Scientist: Which surface of the target does the binder cover?

Colleague: A patch made of two helices and the strand at the N-terminus, mixing hydrophobic and charged side chains. The target is a plasmid stabilization system protein from Acidicapsa dinghuensis, possibly just one domain of it.

Scientist: This is the target sequence: MRIRWLRQALRTLDEEATYIAADDKTAARLVVGRILEAVERLSEQPGAGRPGRVPGTRELVVRNTRYILPYRVRGDTIEILRVFHASRRPPKRW

The binder is a nanobody, numbered sequentially along its chain, and it starts as: EVQLVESGGGVVQPGGSLRLSCVASRIHLSDHISAWYRQTPGNQRDWLATIFNRYLTLYADSVKGRFTVSRDNAKNTVYLQMNSLRPEDTALYYCRDLTEGYWGQGTLVTVSS

Predicted starting complex, target first:
């Protein structure tokens, strides 16, 4: 399946990577790498995430990080909605 | 329809330099996240570098300090400047648009004495 990063998802990836890299670029590299690997596996197994806290969405936990990827399947495309830190409260909508 | 075309590969001596280019069509790289990967025969593609739409750059440890990723938005092109090349850098090099998941066809870099 195809992956599509929504604009807000790209913004949150960039913001989180930039935030981590300000203190530790090695940590940012590892976290970003794990996120990108998880998205690649999701393209092969779109059902790998769990039912999301926001109706109509799913959530993929990115192993060895504190990040969750809320997403939805739309036709032949997986839409990545955010890069979201697991300790934060989810919004009512993404 | 989206195409990524890598170029600039070739044969170079150890310690040499090459600049790879990746020209995109039908997407604007200024709004995308781009990355470089490489692959040796029988192995998975290894991530090397990423450039974000706000110009944050990140590198794998194996190439940090030797490789530099950059983007020219006017030419819709992402570059990989490779310095201090080693024989273990011999590989097929790919650019990838992470935003939509497209791959280029690859350009071969051979580092040998």
């Amino acid at each position: 399946m195809r992956i599509r990063w929504l604009r807000q998802a790209l913004r949150t990836l960039d913001e989180e990577a930039t935030y981590i890299a300000a203190d530790d670029k090695t940590a940012a590299r590892l976290v970003v790498g794990r996120i990108l690997e998880a998205v690649e596996r999701l393209s092969e197994q779109p059902g790998a995430g769990r039912p999301g806290r926001v109706p109509g969405t799913r959530e993929l936990v990115v192993r060895n990080t504190r990040y969750i990827l809320p997403y939805r399947v739309r036709g032949d495309t997986i839409e990545i909605l955010r890069v979201f830190h697991a300790s934060r409260r989810p919004p009512k909508r993404w | 329809e989206v195409q990524l075309v890598e170029s600039g590969g070739g044969v170079v001596q150890p310690g040499g330099s090459l600049r790879l280019s990746c020209v995109a069509s039908r997407i604007h790289l200024s709004d995308h996240i781009s990355a470089w990967y490489r692959q040796t025969p029988g192995n998975q593609r290894d991530w090397l570098a990423t450039i974000f739409n706000r110009y944050l750059t990140l590198y794998a440890d194996s190439v940090k300090g030797r490789f530099t990723v950059s983007r020219d938005n006017a030419k819709n092109t992402v570059y990989l400047q490779m310095n201090s090349l080693r024989p273990e850098d011999t590989a097929l090099y790919y650019c990838r648009d992470l935003t939509e998941g497209y791959w280029g066809q690859g350009t071969l870099v051979t580092v040998s004495s």

Colleague: The structures are computed, and each change in binding reflects how a prediction rates the variant's interface, with nothing measured. We compare each variant with the reference, the best design so far. At first that is the starting nanobody, which has no reliable placement on the target.

Scientist: What does R54T/R96E do, in the binder's CDR2 and CDR3?

Colleague: Predicted affinity stays about the same. One arginine becomes small and polar and the other gives way to an acid, but neither design has a dependable pose, so there are no contacts to interpret.

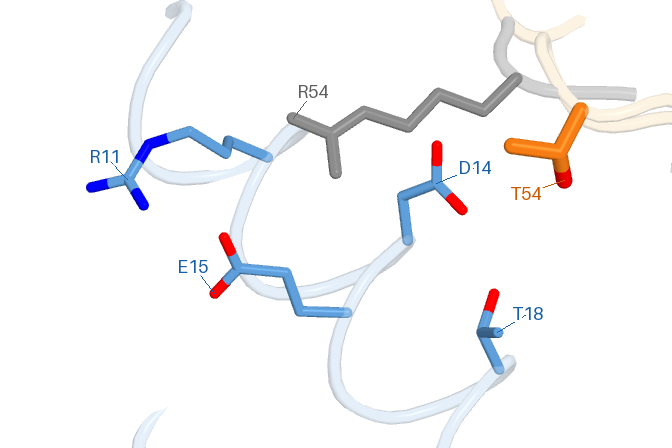
R54T near target Arg11, Asp14, Glu15 and Thr18, with the old side chain gray, the new one orange and target residues blue. These views use one predicted model apiece and draw its polar contacts as dashes; the text counts only contacts that most of the models share.

Scientist: And R54G alone?

Colleague: It is expected to leave affinity essentially unchanged. With this CDR2 side chain removed entirely, the binder's position remains uncertain.

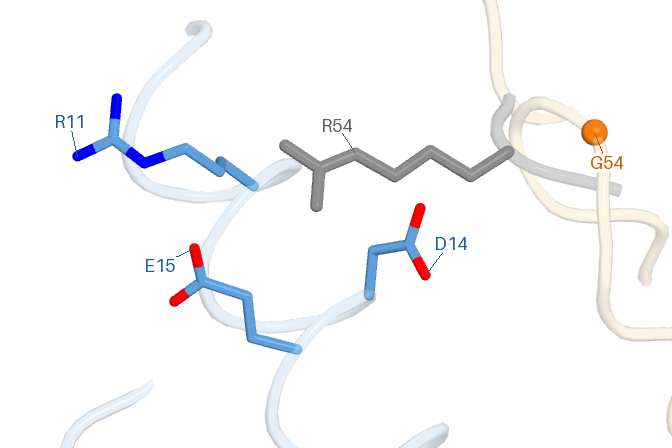
R54G with target Arg11, Asp14 and Glu15.

Scientist: What about G101W in CDR3?

Colleague: That replacement is expected to enhance affinity, and the variant becomes the reference. A credible pose emerges, in which the binder's Trp101 rests against target Ile3, Leu36, Val39 and Glu40, and hydrogen bonds to Glu40. Glycine has no side chain to offer here. The broad indole ring probably anchors the loop by covering hydrophobic surface where the strand meets a helix.

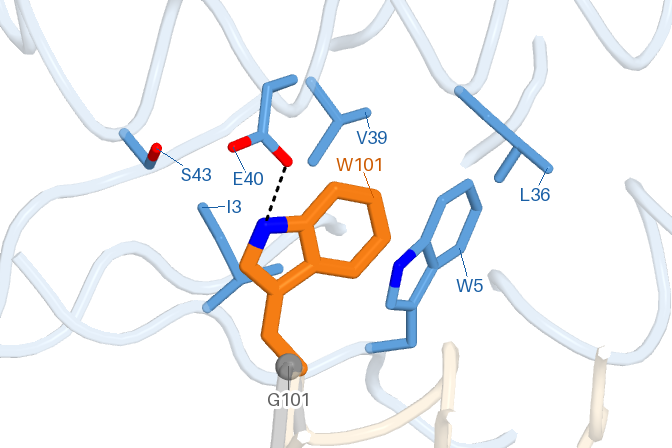
G101W with target Ile3, Trp5, Leu36, Val39, Glu40 and Ser43.

Scientist: How does R54K compare with that reference?

Colleague: Predicted affinity hardly moves. Lysine keeps the positive charge and, like arginine, only grazes target Asp14, so little seems to depend on which is present.

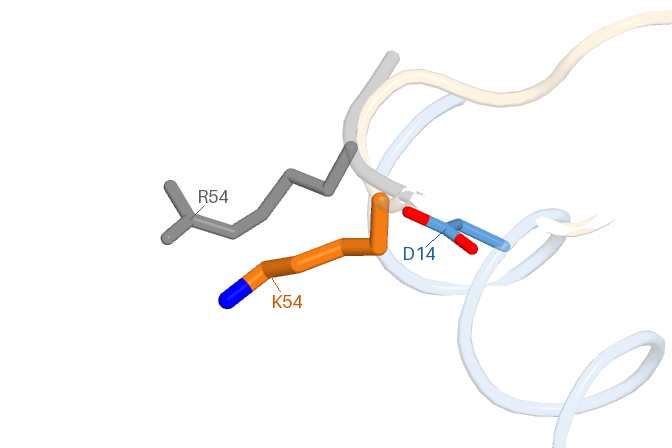
R54K beside target Asp14.

Scientist: And R96V?

Colleague: It is expected to hurt. The binder's Arg96 forms a salt bridge with target Glu40. Valine is short and uncharged, and with it the pose becomes unreliable, which suggests that the charge pair helps hold CDR3 in place.

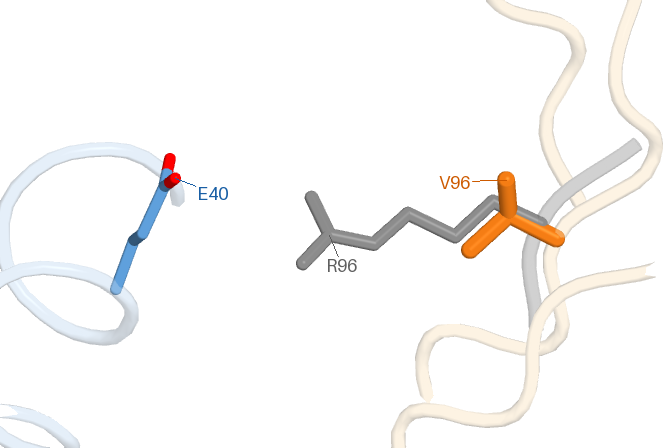
R96V with target Glu40.

Scientist: What happens with F52L in CDR2?

Colleague: Predicted affinity increases greatly, so this is the new reference, carrying Trp101 and Leu52. Phenylalanine lies against target Leu13, Asp14, Ala17 and Val32, whereas leucine keeps only Leu13 and Val32. Elsewhere, the binder's Ile33 gains target Trp5 and Leu36, and its Leu56 moves from target Ala17 to Arg29. Binder Trp47 and Leu58 give up contacts with target Arg29 and Ala28, respectively. The bulky ring may keep neighboring residues from settling well, so touching more of the target is not always an advantage.

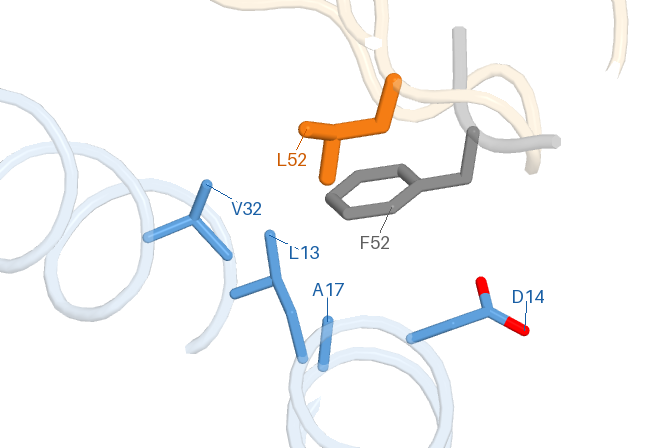
F52L with target Leu13, Asp14, Ala17 and Val32.

Scientist: Staying in CDR2, what about T57K?

Colleague: No real change in affinity is expected. The binder's Thr57 has a backbone hydrogen bond to target Arg29, while lysine merely brushes that residue. The bond appears dispensable, and the reference stays.

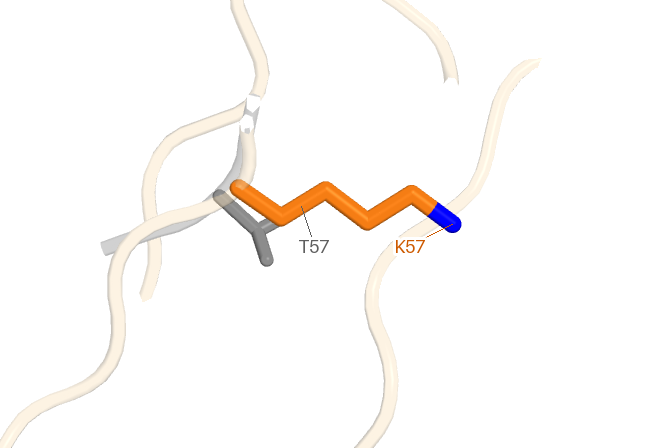
T57K, with no target residue close enough to be drawn.

Scientist: How does R54S/W101N fare?

Colleague: Predicted affinity decreases sharply. Ser54 still contacts target Asp14, as arginine does in this reference. But where Trp101 spans target Arg2, Ile3, Val39, Glu40 and Ser43, the small, polar asparagine only skims Met1 and Ile3. Binder Thr99 gains target Trp5, while Ile33, Leu56 and Glu100 on the binder all lose contacts. The missing ring is the likelier cause, though this pair does not isolate it.

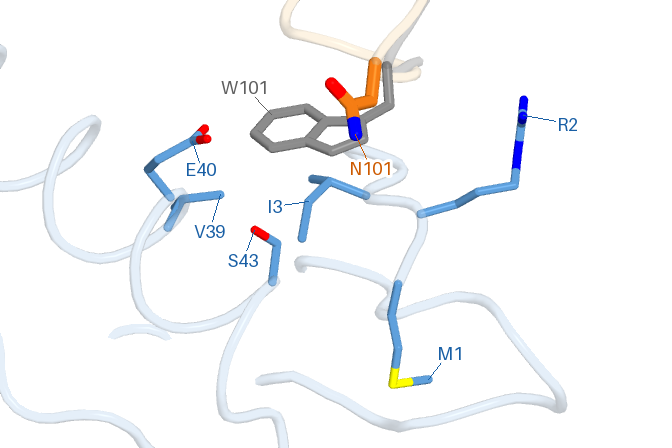
W101N with target Met1, Arg2, Ile3, Val39, Glu40 and Ser43.

Scientist: What about T57S/L98F, in CDR2 and CDR3?

Colleague: The pair is expected to reduce affinity substantially. The binder's Leu98 hardly reaches target Ile3 and Trp5, whereas Phe98 packs against Leu36 and makes a backbone hydrogen bond to Trp5. However, binder Ile33 loses those same partners, Trp5 and Leu36, and Glu100 loses its backbone bond to target Arg2. Ser57 trades the bond to target Arg29 for a glancing touch on Lys25. The new ring may displace useful packing, but the two effects cannot be separated.

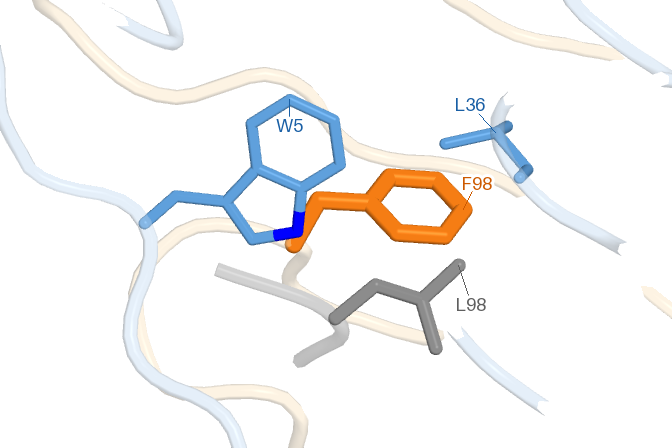
L98F with target Trp5 and Leu36.

Scientist: And L58F/R96S?

Colleague: Predicted affinity decreases by a wide margin. In CDR2, Leu58 contacts target Arg29, and phenylalanine extends that to Lys25, Ala28 and Val32. Ser96, though, has no stable partner in place of the salt bridge to Glu40. The binder shifts, its Ile33 leaving target Trp5 and its Leu56 sliding from Arg29 to Ala17. Losing the bridge fits what R96V suggests, although the larger ring may contribute too.

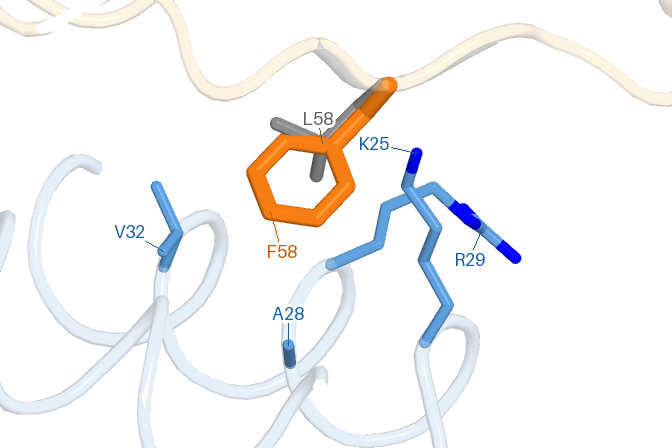
L58F with target Lys25, Ala28, Arg29 and Val32, the old binder laid onto the new pose.

Scientist: What does E100D do in CDR3?

Colleague: It is expected neither to help nor to hurt. The binder's Glu100 makes both a backbone hydrogen bond and a salt bridge with target Arg2. The shorter aspartate keeps only the backbone bond, so this salt bridge seems to add little.

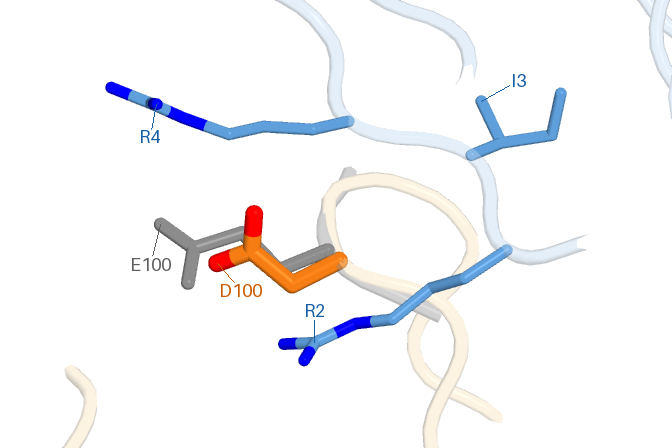
E100D with target Arg2, Ile3 and Arg4.

Scientist: And L52Q/E100S?

Colleague: A large drop in affinity is predicted. Polar glutamine takes the place of the leucine that contacts target Leu13 and Val32, and serine replaces the glutamate that engages Arg2. The binder no longer has a trustworthy pose, so the contacts cannot tell us which replacement matters more.

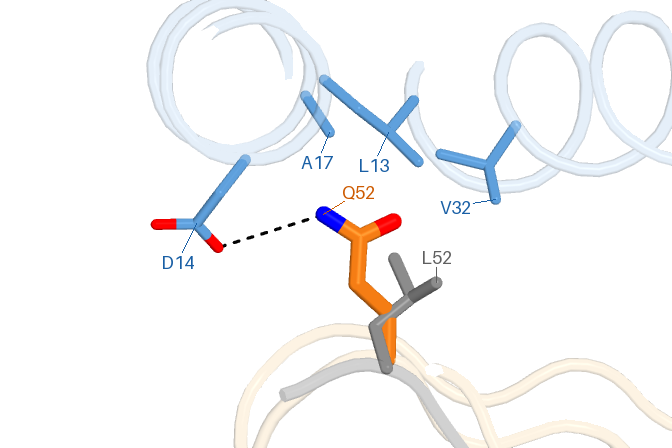
L52Q with target Leu13, Asp14, Ala17 and Val32.

Scientist: How about I33E/R96H, in CDR1 and CDR3?

Colleague: These are expected to hurt badly. In the reference, the binder's Ile33 sits against target Trp5, Leu10 and Leu36, a hydrophobic setting where a carboxylate would be costly to bury. Histidine is shorter than arginine and mostly neutral, making it a weak substitute opposite Glu40. Either could explain why the placement becomes uncertain.

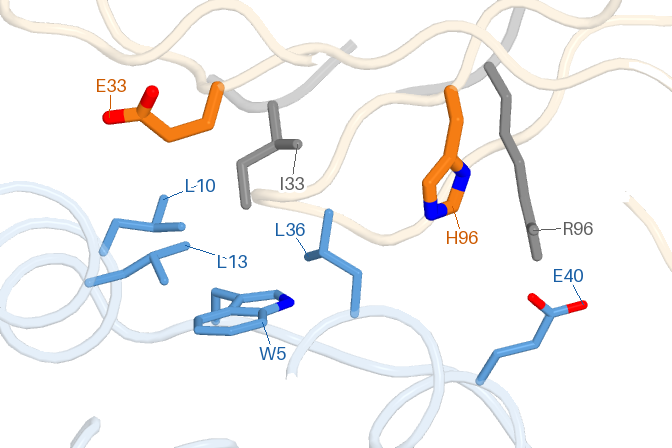
I33E/R96H with target Trp5, Leu10, Leu13, Leu36 and Glu40.

Scientist: What about E100G alone?

Colleague: Predicted affinity decreases steeply. Glycine keeps neither the salt bridge nor the backbone bond to target Arg2. The pose shifts, with binder Ile33 leaving target Trp5, and binder Leu56 and Thr57 leaving Arg29. New contacts, such as binder Leu56 on target Ala17, do not compensate. Since aspartate is tolerated without the salt bridge, the likelier problem is that glycine loosens the loop and its backbone hold on the strand.

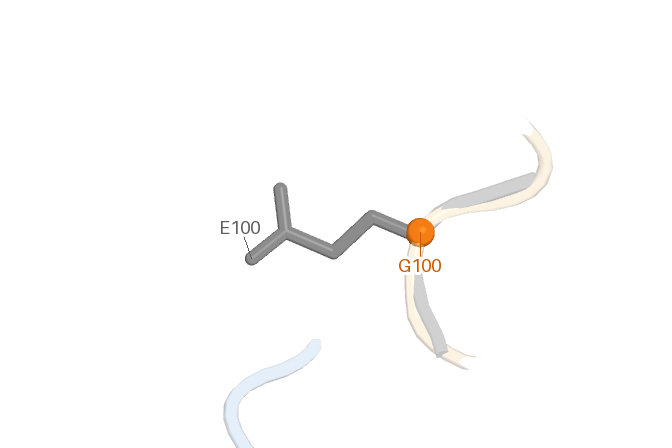
E100G, the old binder laid onto the new pose, with no target residue close enough to be drawn.

Scientist: And W101S?

Colleague: That is expected to reduce affinity greatly. Serine hydrogen bonds to the backbone of target Ile3, but tryptophan's broad packing is gone, and binder Ile33 also loses target Trp5 and Leu36. This variant isolates position 101, and suggests that the ring supports packing beyond its own contacts.

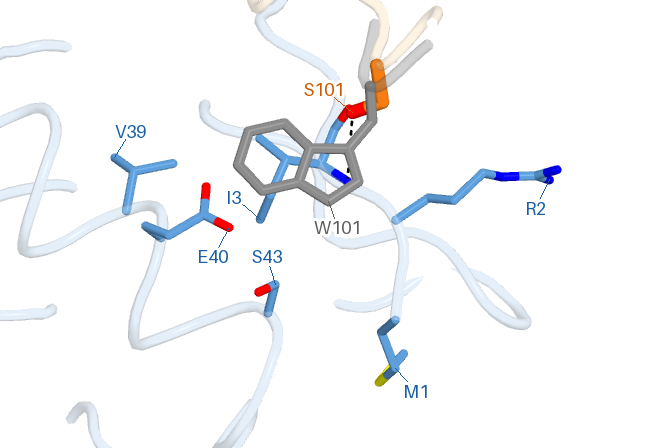
W101S with target Met1, Arg2, Ile3, Val39, Glu40 and Ser43.

Scientist: What comes of D31L/L52R, in CDR1 and CDR2?

Colleague: Predicted affinity increases, and both replacements enter the reference. Binder position 31 only grazes target Leu10, whether it is aspartate or leucine. Arg52 exchanges leucine's packing on target Leu13 and Val32 for a salt bridge with Asp14. Binder Tyr102 gains target Arg2, although binder Ile33, Thr57 and Thr99 each lose a contact. The new charge pair is a plausible explanation, with arginine long and flexible enough to reach the acid. Still, neither replacement appears alone, so neither can take the credit.

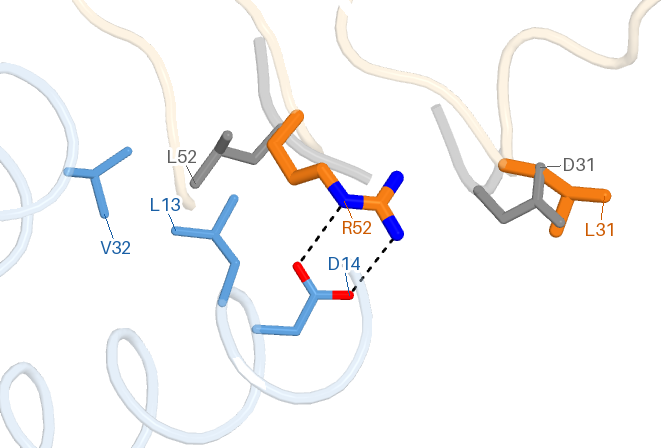
D31L/L52R with target Leu13, Asp14 and Val32.

Scientist: From that reference, what does L56F/W101N do?

Colleague: It is expected to hurt considerably. In CDR2, Leu56 contacts target Arg29 and Val32, while phenylalanine lies against Ala17 and Ala21 instead. Asn101 barely reaches target Ile3, and binder Glu100 and Tyr102 lose their backbone bond and packing with Arg2. That resembles the other variants that give up the tryptophan, so the effect of Phe56 itself remains unclear.

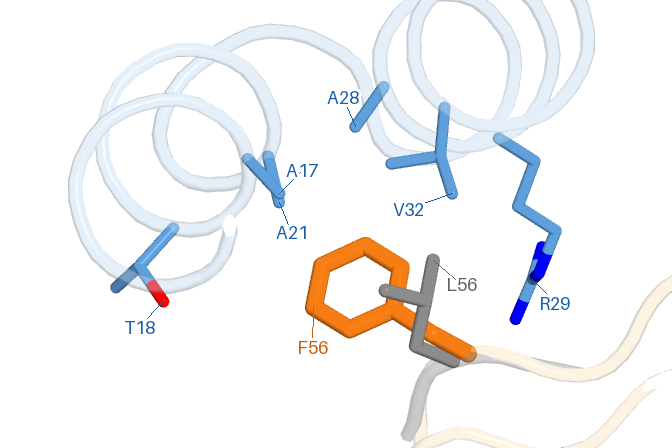
L56F with target Ala17, Thr18, Ala21, Ala28, Arg29 and Val32.

Scientist: And T50Y in CDR2?

Colleague: Predicted affinity decreases markedly. The binder's Thr50 only just meets target Leu36, and tyrosine packs against it. But binder Leu56 and Leu58 both lose target Val32, with Leu56 picking up Ala17. The large ring probably acts as a wedge, gaining a contact at its neighbors' expense.

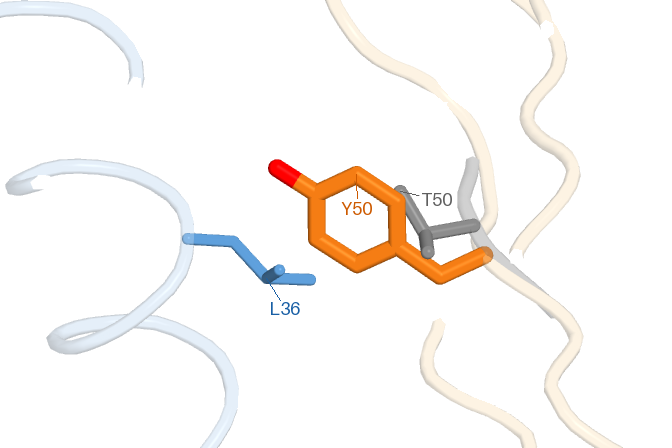
T50Y beside target Leu36.

Scientist: Which design is best overall, then?

Colleague: The D31L/L52R variant, which differs from the start by D31L/F52R/G101W. Its predicted affinity is far higher than the starting nanobody's, and its interface is modelled with confidence. Its sequence is: EVQLVESGGGVVQPGGSLRLSCVASRIHLSLHISAWYRQTPGNQRDWLATIRNRYLTLYADSVKGRFTVSRDNAKNTVYLQMNSLRPEDTALYYCRDLTEWYWGQGTLVTVSS

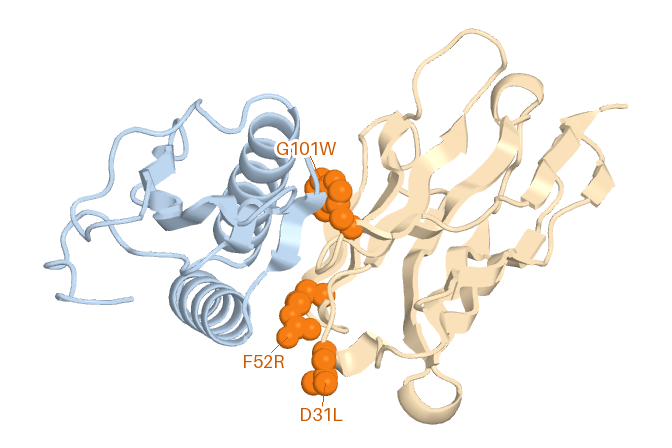
The whole final complex, with the target pale blue, the binder pale orange and the side chains that differ from the start as orange spheres.

Scientist: What does this target want from a binder?

Colleague: The predictions favor a large aromatic side chain at binder position 101, where tryptophan covers target Arg2, Ile3, Val39, Glu40 and Ser43. They also favor CDR3 lying along the target's first strand: Thr99 pairs backbone to backbone with Trp5, Glu100 makes a backbone bond to Arg2, and Tyr102 packs against and hydrogen bonds to that same arginine. Aspartate also serves at position 100.

On the helices, the favored design pairs binder arginines with target acids, Arg96 with Glu40 and Arg52 with Asp14, though leucine at 52 also does well. Medium-sized hydrophobic side chains supply the packing, with binder Ile33 on target Leu10 and Leu36, and binder Leu56 and Leu58 on target Arg29 and Val32. Positions 54 and 57 appear more tolerant.

The predictions argue against small side chains at 101, glycine at 100, losing the arginine at 96, and aromatic rings at 50 or 52. Rings at 56, 58 and 98 and an acid at 33 are also suspect, though they appear only alongside other replacements. On this surface, an added contact is expected to hurt when it comes at the cost of the neighboring packing.